How does a small protein hold on to a surface with several kinds of chemistry at once? Our site, on tRNA glutamyl-Q synthetase from Acetobacteraceae, combines helices rich in nonpolar side chains, a strand offering backbone hydrogen bonds, and a scattering of charges. Every structure and outcome here is computed, so any verdict on binding is a prediction that no experiment has checked.

Here is the target: MTGFRTRFAPSPTGFLHLGHVVSAMYSRQMAGRDGTFLIRIEDIDTQRCLPRYEDALREDLGWLGIVSDEPVLRQSERRALYLAMRERLHGMGLLYPCTCSRAKVRAEGLGEAPDGSVVYGGACRSHALRSGRIPDAPHVWRLDMQAALERLGGAPGWRNVDGTLCAGQANAFGDVVIGRRESGISYHLCVTCDDALQNVTLVTRGADLLSASGVHRVLQALLGLPSPLYAHHPLLRDETGRKLSKRDGDEGIRTLRAHGFSARDVLGLAGDRLMRALRDEARPEDRPGAVFHAPGNLPGPGDSYSGG

And here is the starting binder: MKEVRISGIVVRYDEDGFEIRLDEDFEEELDGEEAFLRYIFFQRLKMAKNPEDIEDAIEEYREAIEEYRREAA

Backbone model:
């Protein structure tokens, strides 16, 4: 089996919980024996990313035996690279400055994107086109998504590791923020750049981040970056079927450790929670009696398809 | 045609293709980490393109389970 380069890329905005452990274990195991597993600290938001959270997450990952195969990269140390990539998009005429407040964006939004974010109404796009000026006031940088998709000839999709192709959804996100007001960079830009520069070949994500893949495909295509394969794991749930959250604090790694759980106990709990999520979402093809055949055995005109 | 049965997963394969079937033992409860390793193994089997991929997935799973159980003792 071909090995993959994967990564677990936490933001140090809080302490680790079992959901993070599932993501890290999934990424490490999906790389395979001949693959490479990376840890990257996504700390571009200096107001929310705190040194104590980074210290704690490194310590807890070490305690769990979850180790990066290459030196851990920190996004806060790579700012010049991200700014250079943003300037390439700007040079293509695909970025515009936006001075709209959060309240105005919410009030004038065109609906909800697949990730639950507000679709920007475009007020600054039309004004910038008419005036041709960049405002002196503080602003964000937005991608003109329509212009980007016209340049690309449509919204690029992504290929999952199992060979399935997902249609792109980038148009449903609208003019996403590529550069935040304070930093001039954003999650979408930074993750896309780093996945390419670290040669990540399989992007692993929780199902809640699946839809963002379409936005990242647009950025990859515009910047001439490779398209990785994608794999998604289910979100963890508690014993009542509810999604794990900070409100359930007992699922925090530091809390479990303080209560005498060993690293092996914690890894076991993460596995149990994943198996529960899979049972709750199990498809007929993943149950006893199901049959799965080699990919590419599509039915002919006279055949009937059965999803085994 | 080769057939391997391991942890509730039955794989039959040759140069022409493969078939993966889950039997009643698949829903048997495992230790959480072993269950995780079996899940990954099942996913890797679904990705196989040739018999060597199947054999590699089986070998990797057996090694991972053996290592886990050795450390648990």
């Amino acid at each position: 089996m071909t090995g993959f380069r994967t990564r677990f890329a936490p933001s140090p905005t809080g302490f680790l919980h079992l959901g993070h452990v599932v993501s890290a274990m999934y990424s490490r195991q999906m790389a395979g024996r001949d693959g490479t597993f990376l840890i990257r600290i996504e700390d571009i938001d200096t107001q929310r990313c705190l040194p104590r959270y980074e210290d704690a997450l490194r310590e807890d990952l070490g305690w769990l035996g979850i180790v990066s195969d290459e030196p851990v990269l920190r996004q806060s140390e790579r700012r010049a690279l991200y700014l250079a990539m943003r300037e390439r998009l700007h040079g293509m005429g695909l970025l515009y400055p936006c001075t709209c407040s959060r309240a105005k964006v919410r009030a004038e939004g065109l609906g909800e994107a697949p990730d639950g974010s507000v679709v920007y109404g475009g007020a600054c796009r039309s004004h910038a086109l008419r005036s041709g000026r960049i405002p002196d006031a503080p602003h964000v940088w937005r991608l003109d998504m329509q212009a980007a998709l016209e340049r690309l000839g449509g919204a690029p999709g992504w290929r999952n590791v199992d060979g399935t192709l997902c249609a792109g959804q980038a148009n449903a996100f609208g003019d996403v923020v590529i550069g935040r007001r304070e930093s001039g960079i954003s999650y979408h830009l930074c993750v896309t750049c780093d996945d390419a520069l670290q040669n990540v070949t399989l992007v692993t994500r929780g199902a809640d981040l699946l839809s963002a893949s379409g936005v990242h495909r647009v950025l990859q295509a515009l910047l001439g970056l490779p398209s990785p394969l994608y794999a998604h794991h289910p979100l963890l749930r508690d014993e009542t079927g509810r999604k794990l959250s900070k409100r359930d604090g007992d699922e925090g790694i530091r809390t479990l450790r303080a209560h005498g759980f060993s690293a092996r106990d914690v890894l076991g709990l993460a596995g149990d929670r994943l198996m529960r999520a899979l049972r709750d979402e199990a498809r007929p093809e993943d149950r006893p009696g199901a049959v799965f055949h080699a990919p590419g055995n599509l039915p002919g005109p006279g055949d009937s398809y059965s999803g085994g | 045609m080769k057939e391997v049965r391991i942890s509730g997963i039955v794989v039959r394969y040759d140069e022409d293709g493969f078939e993966i079937r889950l039997d009643e033992d698949f829903e048997e409860e495992l230790d959480g980490e072993e269950a995780f390793l079996r899940y990954i193994f099942f996913q890797r089997l679904k990705m196989a393109k040739n018999p060597e991929d199947i054999e590699d997935a089986i070998e990797e799973y057996r090694e991972a389970i053996e290592e886990y159980r050795r450390e648990a003792a």

The binder's third strand, around F18 to L22, pairs with the target's strand from G289 to A294. Its first helix lies against the target's helices, and its second reaches target M1, R33 and R264. Each trial alters the best binder so far, which we call the working design.

We begin with I20S, in the binder's third strand, and the prediction hardly moves. Isoleucine rests against target F292 and shares a backbone hydrogen bond with it, while serine makes no lasting contact. The pose shifts, some neighboring strand contacts go, and binder K46 finds target D162. The rearrangement may offset the losses, but we keep isoleucine.

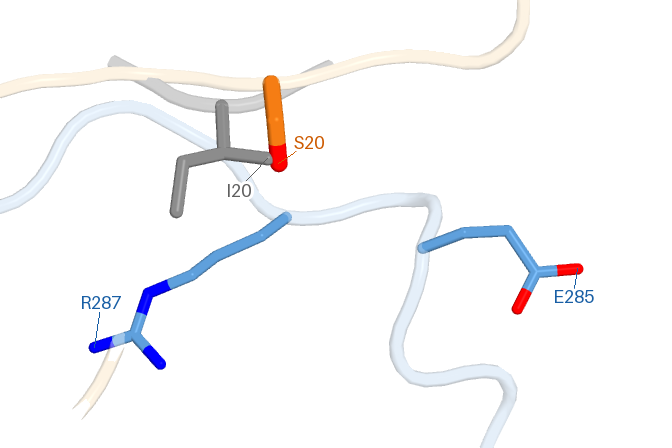
I20S near target E285 and R287, with the old binder laid onto the new pose; in close-ups, old side chains are gray, new ones orange and target residues blue. Throughout, dashed lines are the polar contacts of just the one model drawn; the text goes by what most predictions agree on, which may be fewer bonds.

With R44L, in the first helix, the modelled interface deteriorates. Arginine lies against target M1 and hydrogen-bonds to the backbone of target M30. Leucine's side chain cannot make that bond, which may be why the model finds no reliable placement for this variant. Arginine stays.

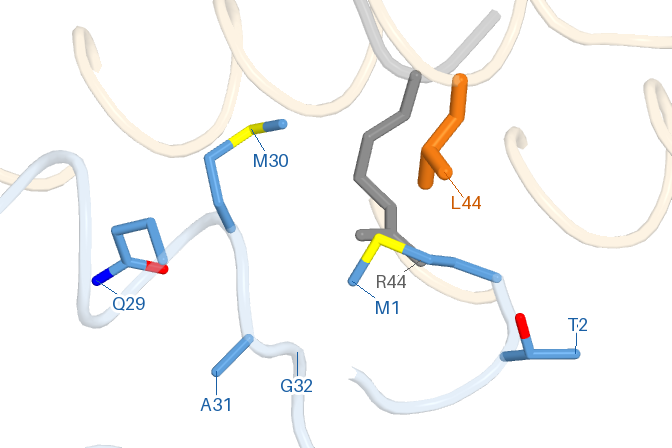
R44L beside target M1 and the stretch from Q29 to G32.

Next comes F26H/I40M, which finishes about level with the working design. Binder F26, in a loop, only grazes target D286, and histidine has no consistent partner. In the first helix, methionine covers target Y26, Q29 and M30 just as isoleucine does, suggesting that this patch accepts another flexible, nonpolar group. Neither change is kept.

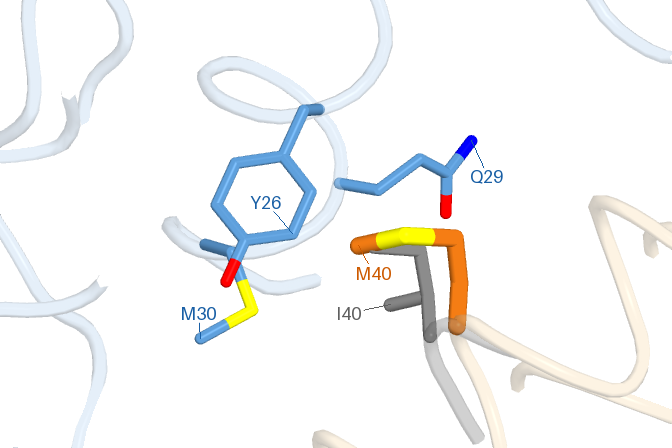
I40M against target Y26, Q29 and M30.

The loop change E27D also makes no real difference to the prediction. Aspartate is shorter, but keeps the charge and still meets target P288. We stay with glutamate.

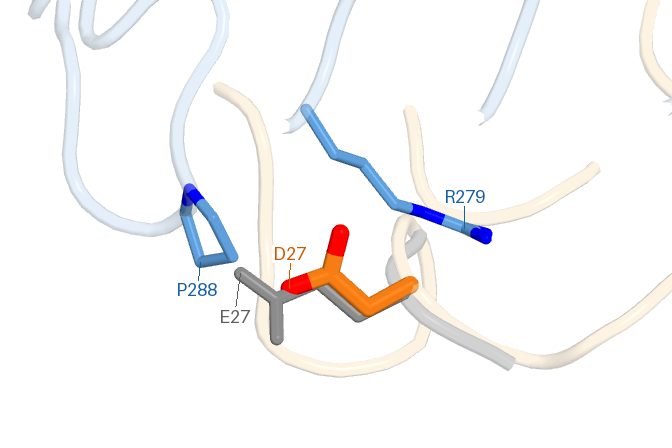
E27D with target R279 and P288.

Now take F36L/M47A, both in the first helix. The pair comes out ahead in the prediction. Leucine keeps phenylalanine's contacts with target M25 and L274 but loses G271. Alanine keeps target V161, giving up methionine's reach to M1 and F4. Meanwhile, binder R44 moves from target M1 onto M30. Smaller side chains might let the helix settle differently, but these contacts do not tell us which change helps. Both enter the working design.

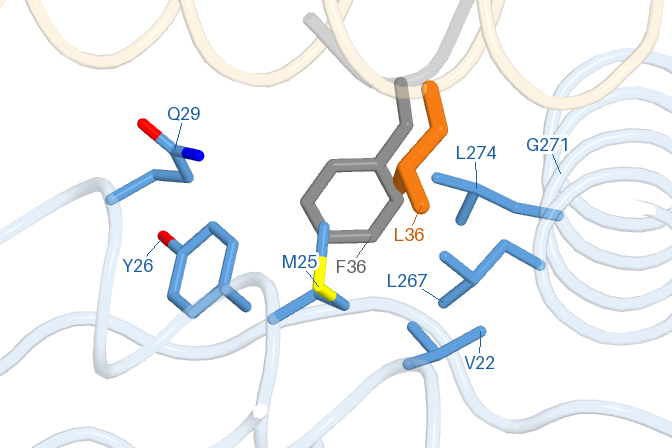
F36L among target V22, M25, Y26, Q29, L267, G271 and L274.

I40D makes the binder far less likely to bind, by the model. Isoleucine sits against target Y26 and Q29, whereas the aspartate variant has no dependable pose. Recall that methionine is tolerated here. The likely trouble is burying a short, charged group that must shed its water with little in return. We discard it.

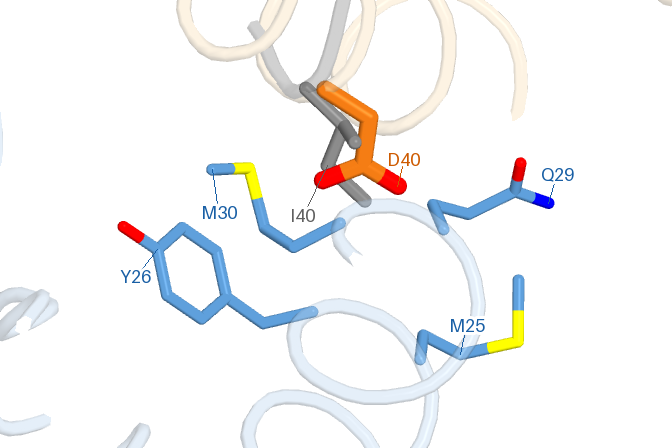
I40D near target M25, Y26, Q29 and M30, with the variant laid onto the earlier design's pose.

With A35Y/L37K, again in the first helix, the modelled interface improves greatly. Alanine reaches only target M275, while tyrosine spreads over L274, M275 and L278. At binder position 37, leucine just brushes target Q29, and the lysine variant makes a backbone hydrogen bond with it. A broad ring plausibly suits that nonpolar patch, though the gain belongs to the pair. We carry both forward.

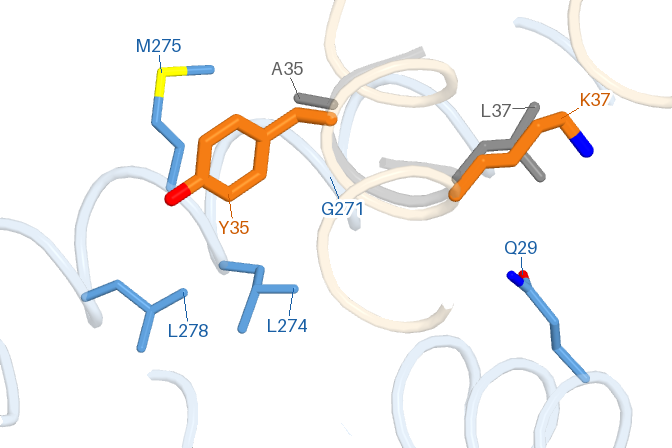
A35Y/L37K with target Q29, G271, L274, M275 and L278.

At the end of the second helix, E71L/A72L leaves the prediction essentially unchanged. Both original residues now only skim target R264. L71 does likewise, and L72 makes no sustained contact. Added nonpolar surface seems to find little to cover here, and we leave both changes behind.

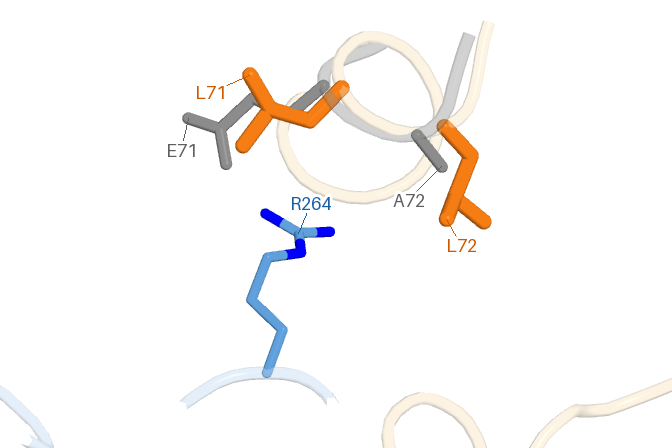
E71L/A72L near target R264.

Y35L/E60Y falls far behind in the prediction. Leucine at binder position 35 holds target M275 but loses L274 and L278. In the second helix, tyrosine at 60 still touches target G32 and R33 and adds Q29, but loses glutamate's hydrogen bond to the R33 backbone. It also removes a negative charge beside that arginine. Either change could be responsible, and neither is kept.

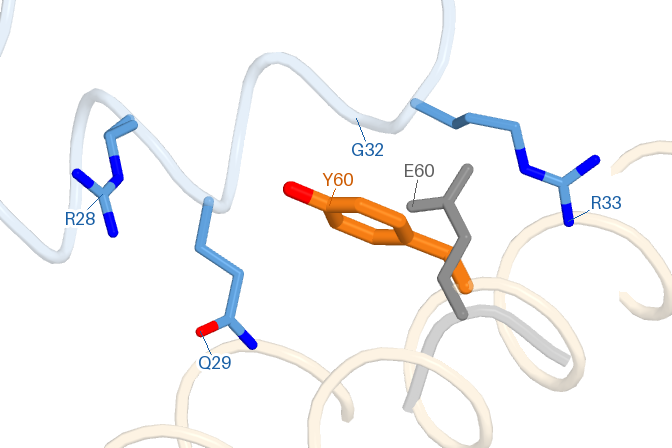
E60Y beside target R28, Q29, G32 and R33.

E33Q, in the first helix, is expected to hurt badly. Glutamate lies against target L267. Glutamine keeps that contact and even adds a hydrogen bond to the backbone of target R264, so the contacts do not explain the result. Perhaps the negative charge matters near that arginine. We retain glutamate.

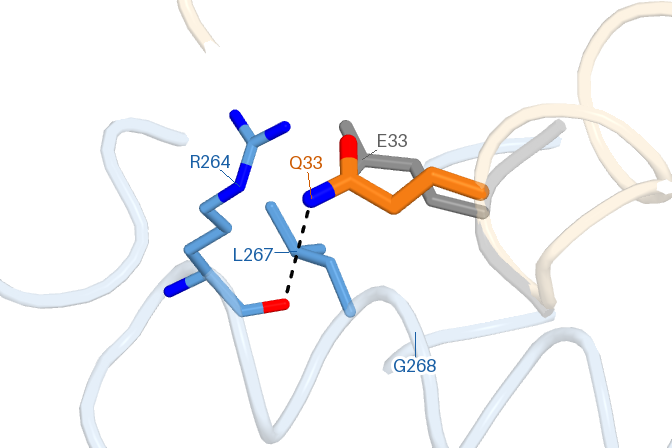
E33Q with target R264, L267 and G268.

L36F restores the original residue, and the binder becomes more likely to bind, by the model. Leucine now touches only target M25. Phenylalanine reaches target V22, M25, Y26, Q29, G271 and L274, apparently filling the space between the helices better. Binder Y35 gives up target L274, while binder R44 and D56 regain hydrogen bonds to the target backbone. This hints that the earlier F36L/M47A gain owes more to alanine, although the surroundings have since changed. F36 joins the working design.

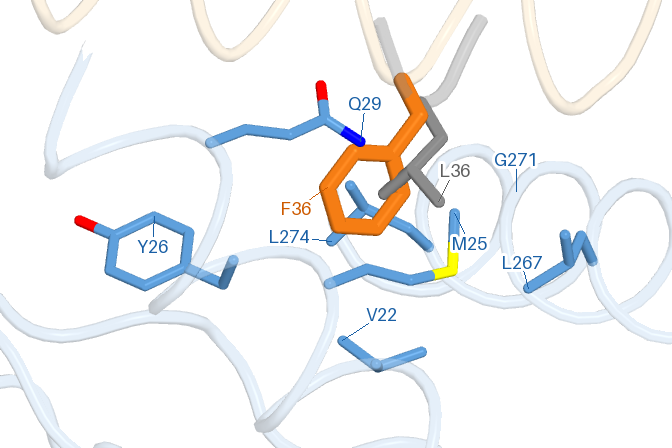
L36F among target V22, M25, Y26, Q29, L267, G271 and L274.

Under F36Q/D56E, the modelled interface deteriorates sharply, with no trustworthy pose. Glutamine puts a polar amide where the ring fills a largely nonpolar hollow. In the second helix, glutamate lengthens a side chain that touches target M1 and hydrogen-bonds to its backbone. Losing the ring is the natural suspect, but the changes are not separated. We drop both.

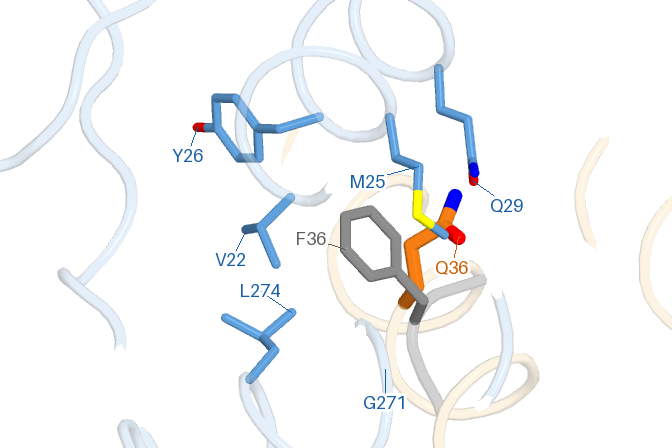
F36Q near target V22, M25, Y26, Q29, G271 and L274, with the variant laid onto the earlier design's pose.

F42R/A72Y is also expected to hurt a great deal. Binder F42, in the first helix, only grazes target E285 and D286, and arginine merely brushes E285 despite the opposite charge. Tyrosine at 72 makes fuller contact with target R264 than alanine does, while binder E59 loses its salt bridge to target R33. These modest shifts leave the size of the loss unexplained. The pair is set aside.

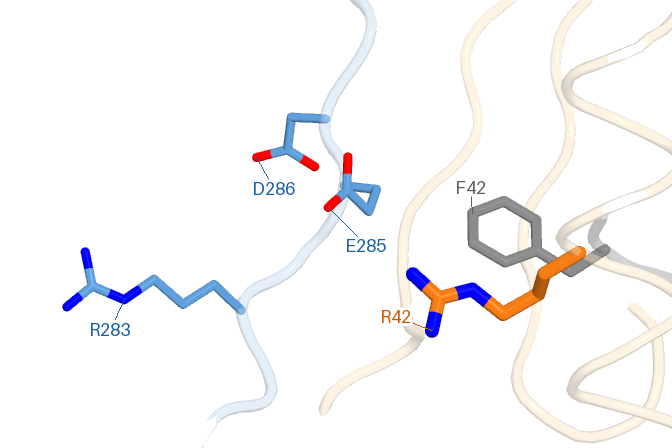
F42R near target R283, E285 and D286.

F18I/K46V comes out behind in the prediction. In the third strand, isoleucine still touches target A294 but loses phenylalanine's backbone hydrogen bond there and its contact with target F292. In the first helix, valine trades lysine's contact with F292 for target D162. Binder F42 picks up F292, apparently without making up the difference, and binder R44 loses its bond to the target M30 backbone. We keep neither change.

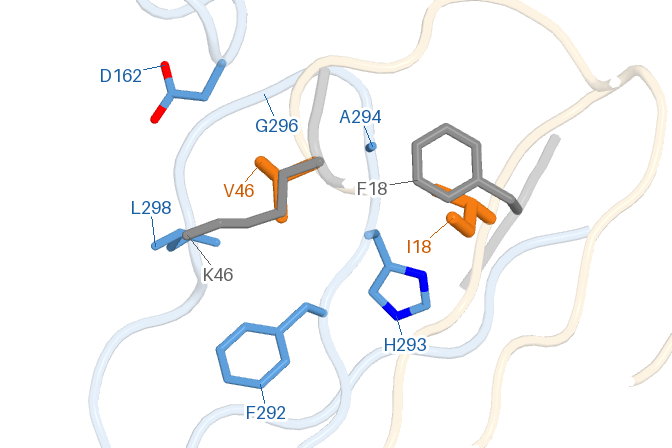
F18I/K46V with target D162, F292, H293 and A294.

With L22E/E33A, the binder is much less likely to bind, by the model, and has no convincing pose. Binder L22 rests against target D286 and forms backbone hydrogen bonds with target G289 and A290. Glutamate there could be repelled by D286. Alanine at 33 removes the charge that E33Q also removes, so either change might account for the loss. Both are dropped.

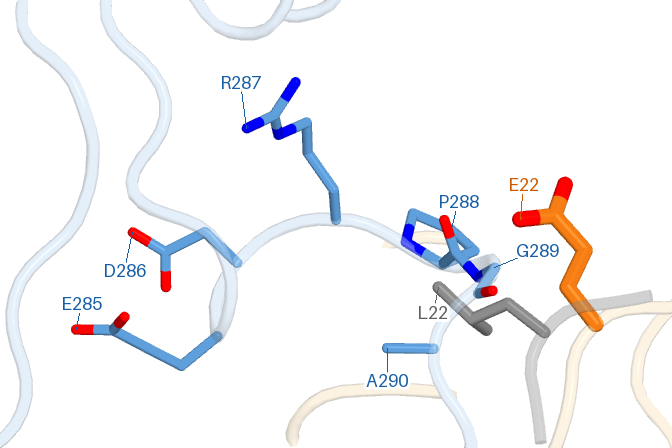
L22E beside the target stretch from E285 to A290.

The best design overall therefore carries A35Y/L37K/M47A, with F36 restored. Its interface is confidently modelled, and it comes out far ahead of the start in the prediction.

Here is its sequence: MKEVRISGIVVRYDEDGFEIRLDEDFEEELDGEEYFKRYIFFQRLKAAKNPEDIEDAIEEYREAIEEYRREAA

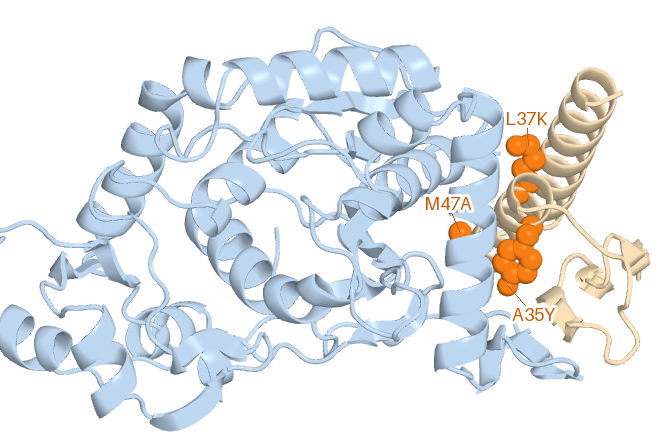
The whole final complex, with the target pale blue, the binder pale orange and side chains that differ from the start as orange spheres.

So what does this target want? The predictions favor a binder helix with phenylalanine at 36, between target M25 and L274, and a nonpolar residue at 40, over target Y26 and M30. They favor tyrosine at 35 together with lysine at 37, and are compatible with a small residue at 47. Around that core, they favor R44 reaching the target backbone, glutamate at 33, and acidic residues facing target R33. Along the strand, they favor keeping F18 and L22 with their backbone pairing, though the evidence comes from paired changes. They argue against charge at 40, neutralizing 33 and leucine at 44, and probably against a polar group at 36. Extra bulk at the binder's tail brings no predicted benefit in these trials.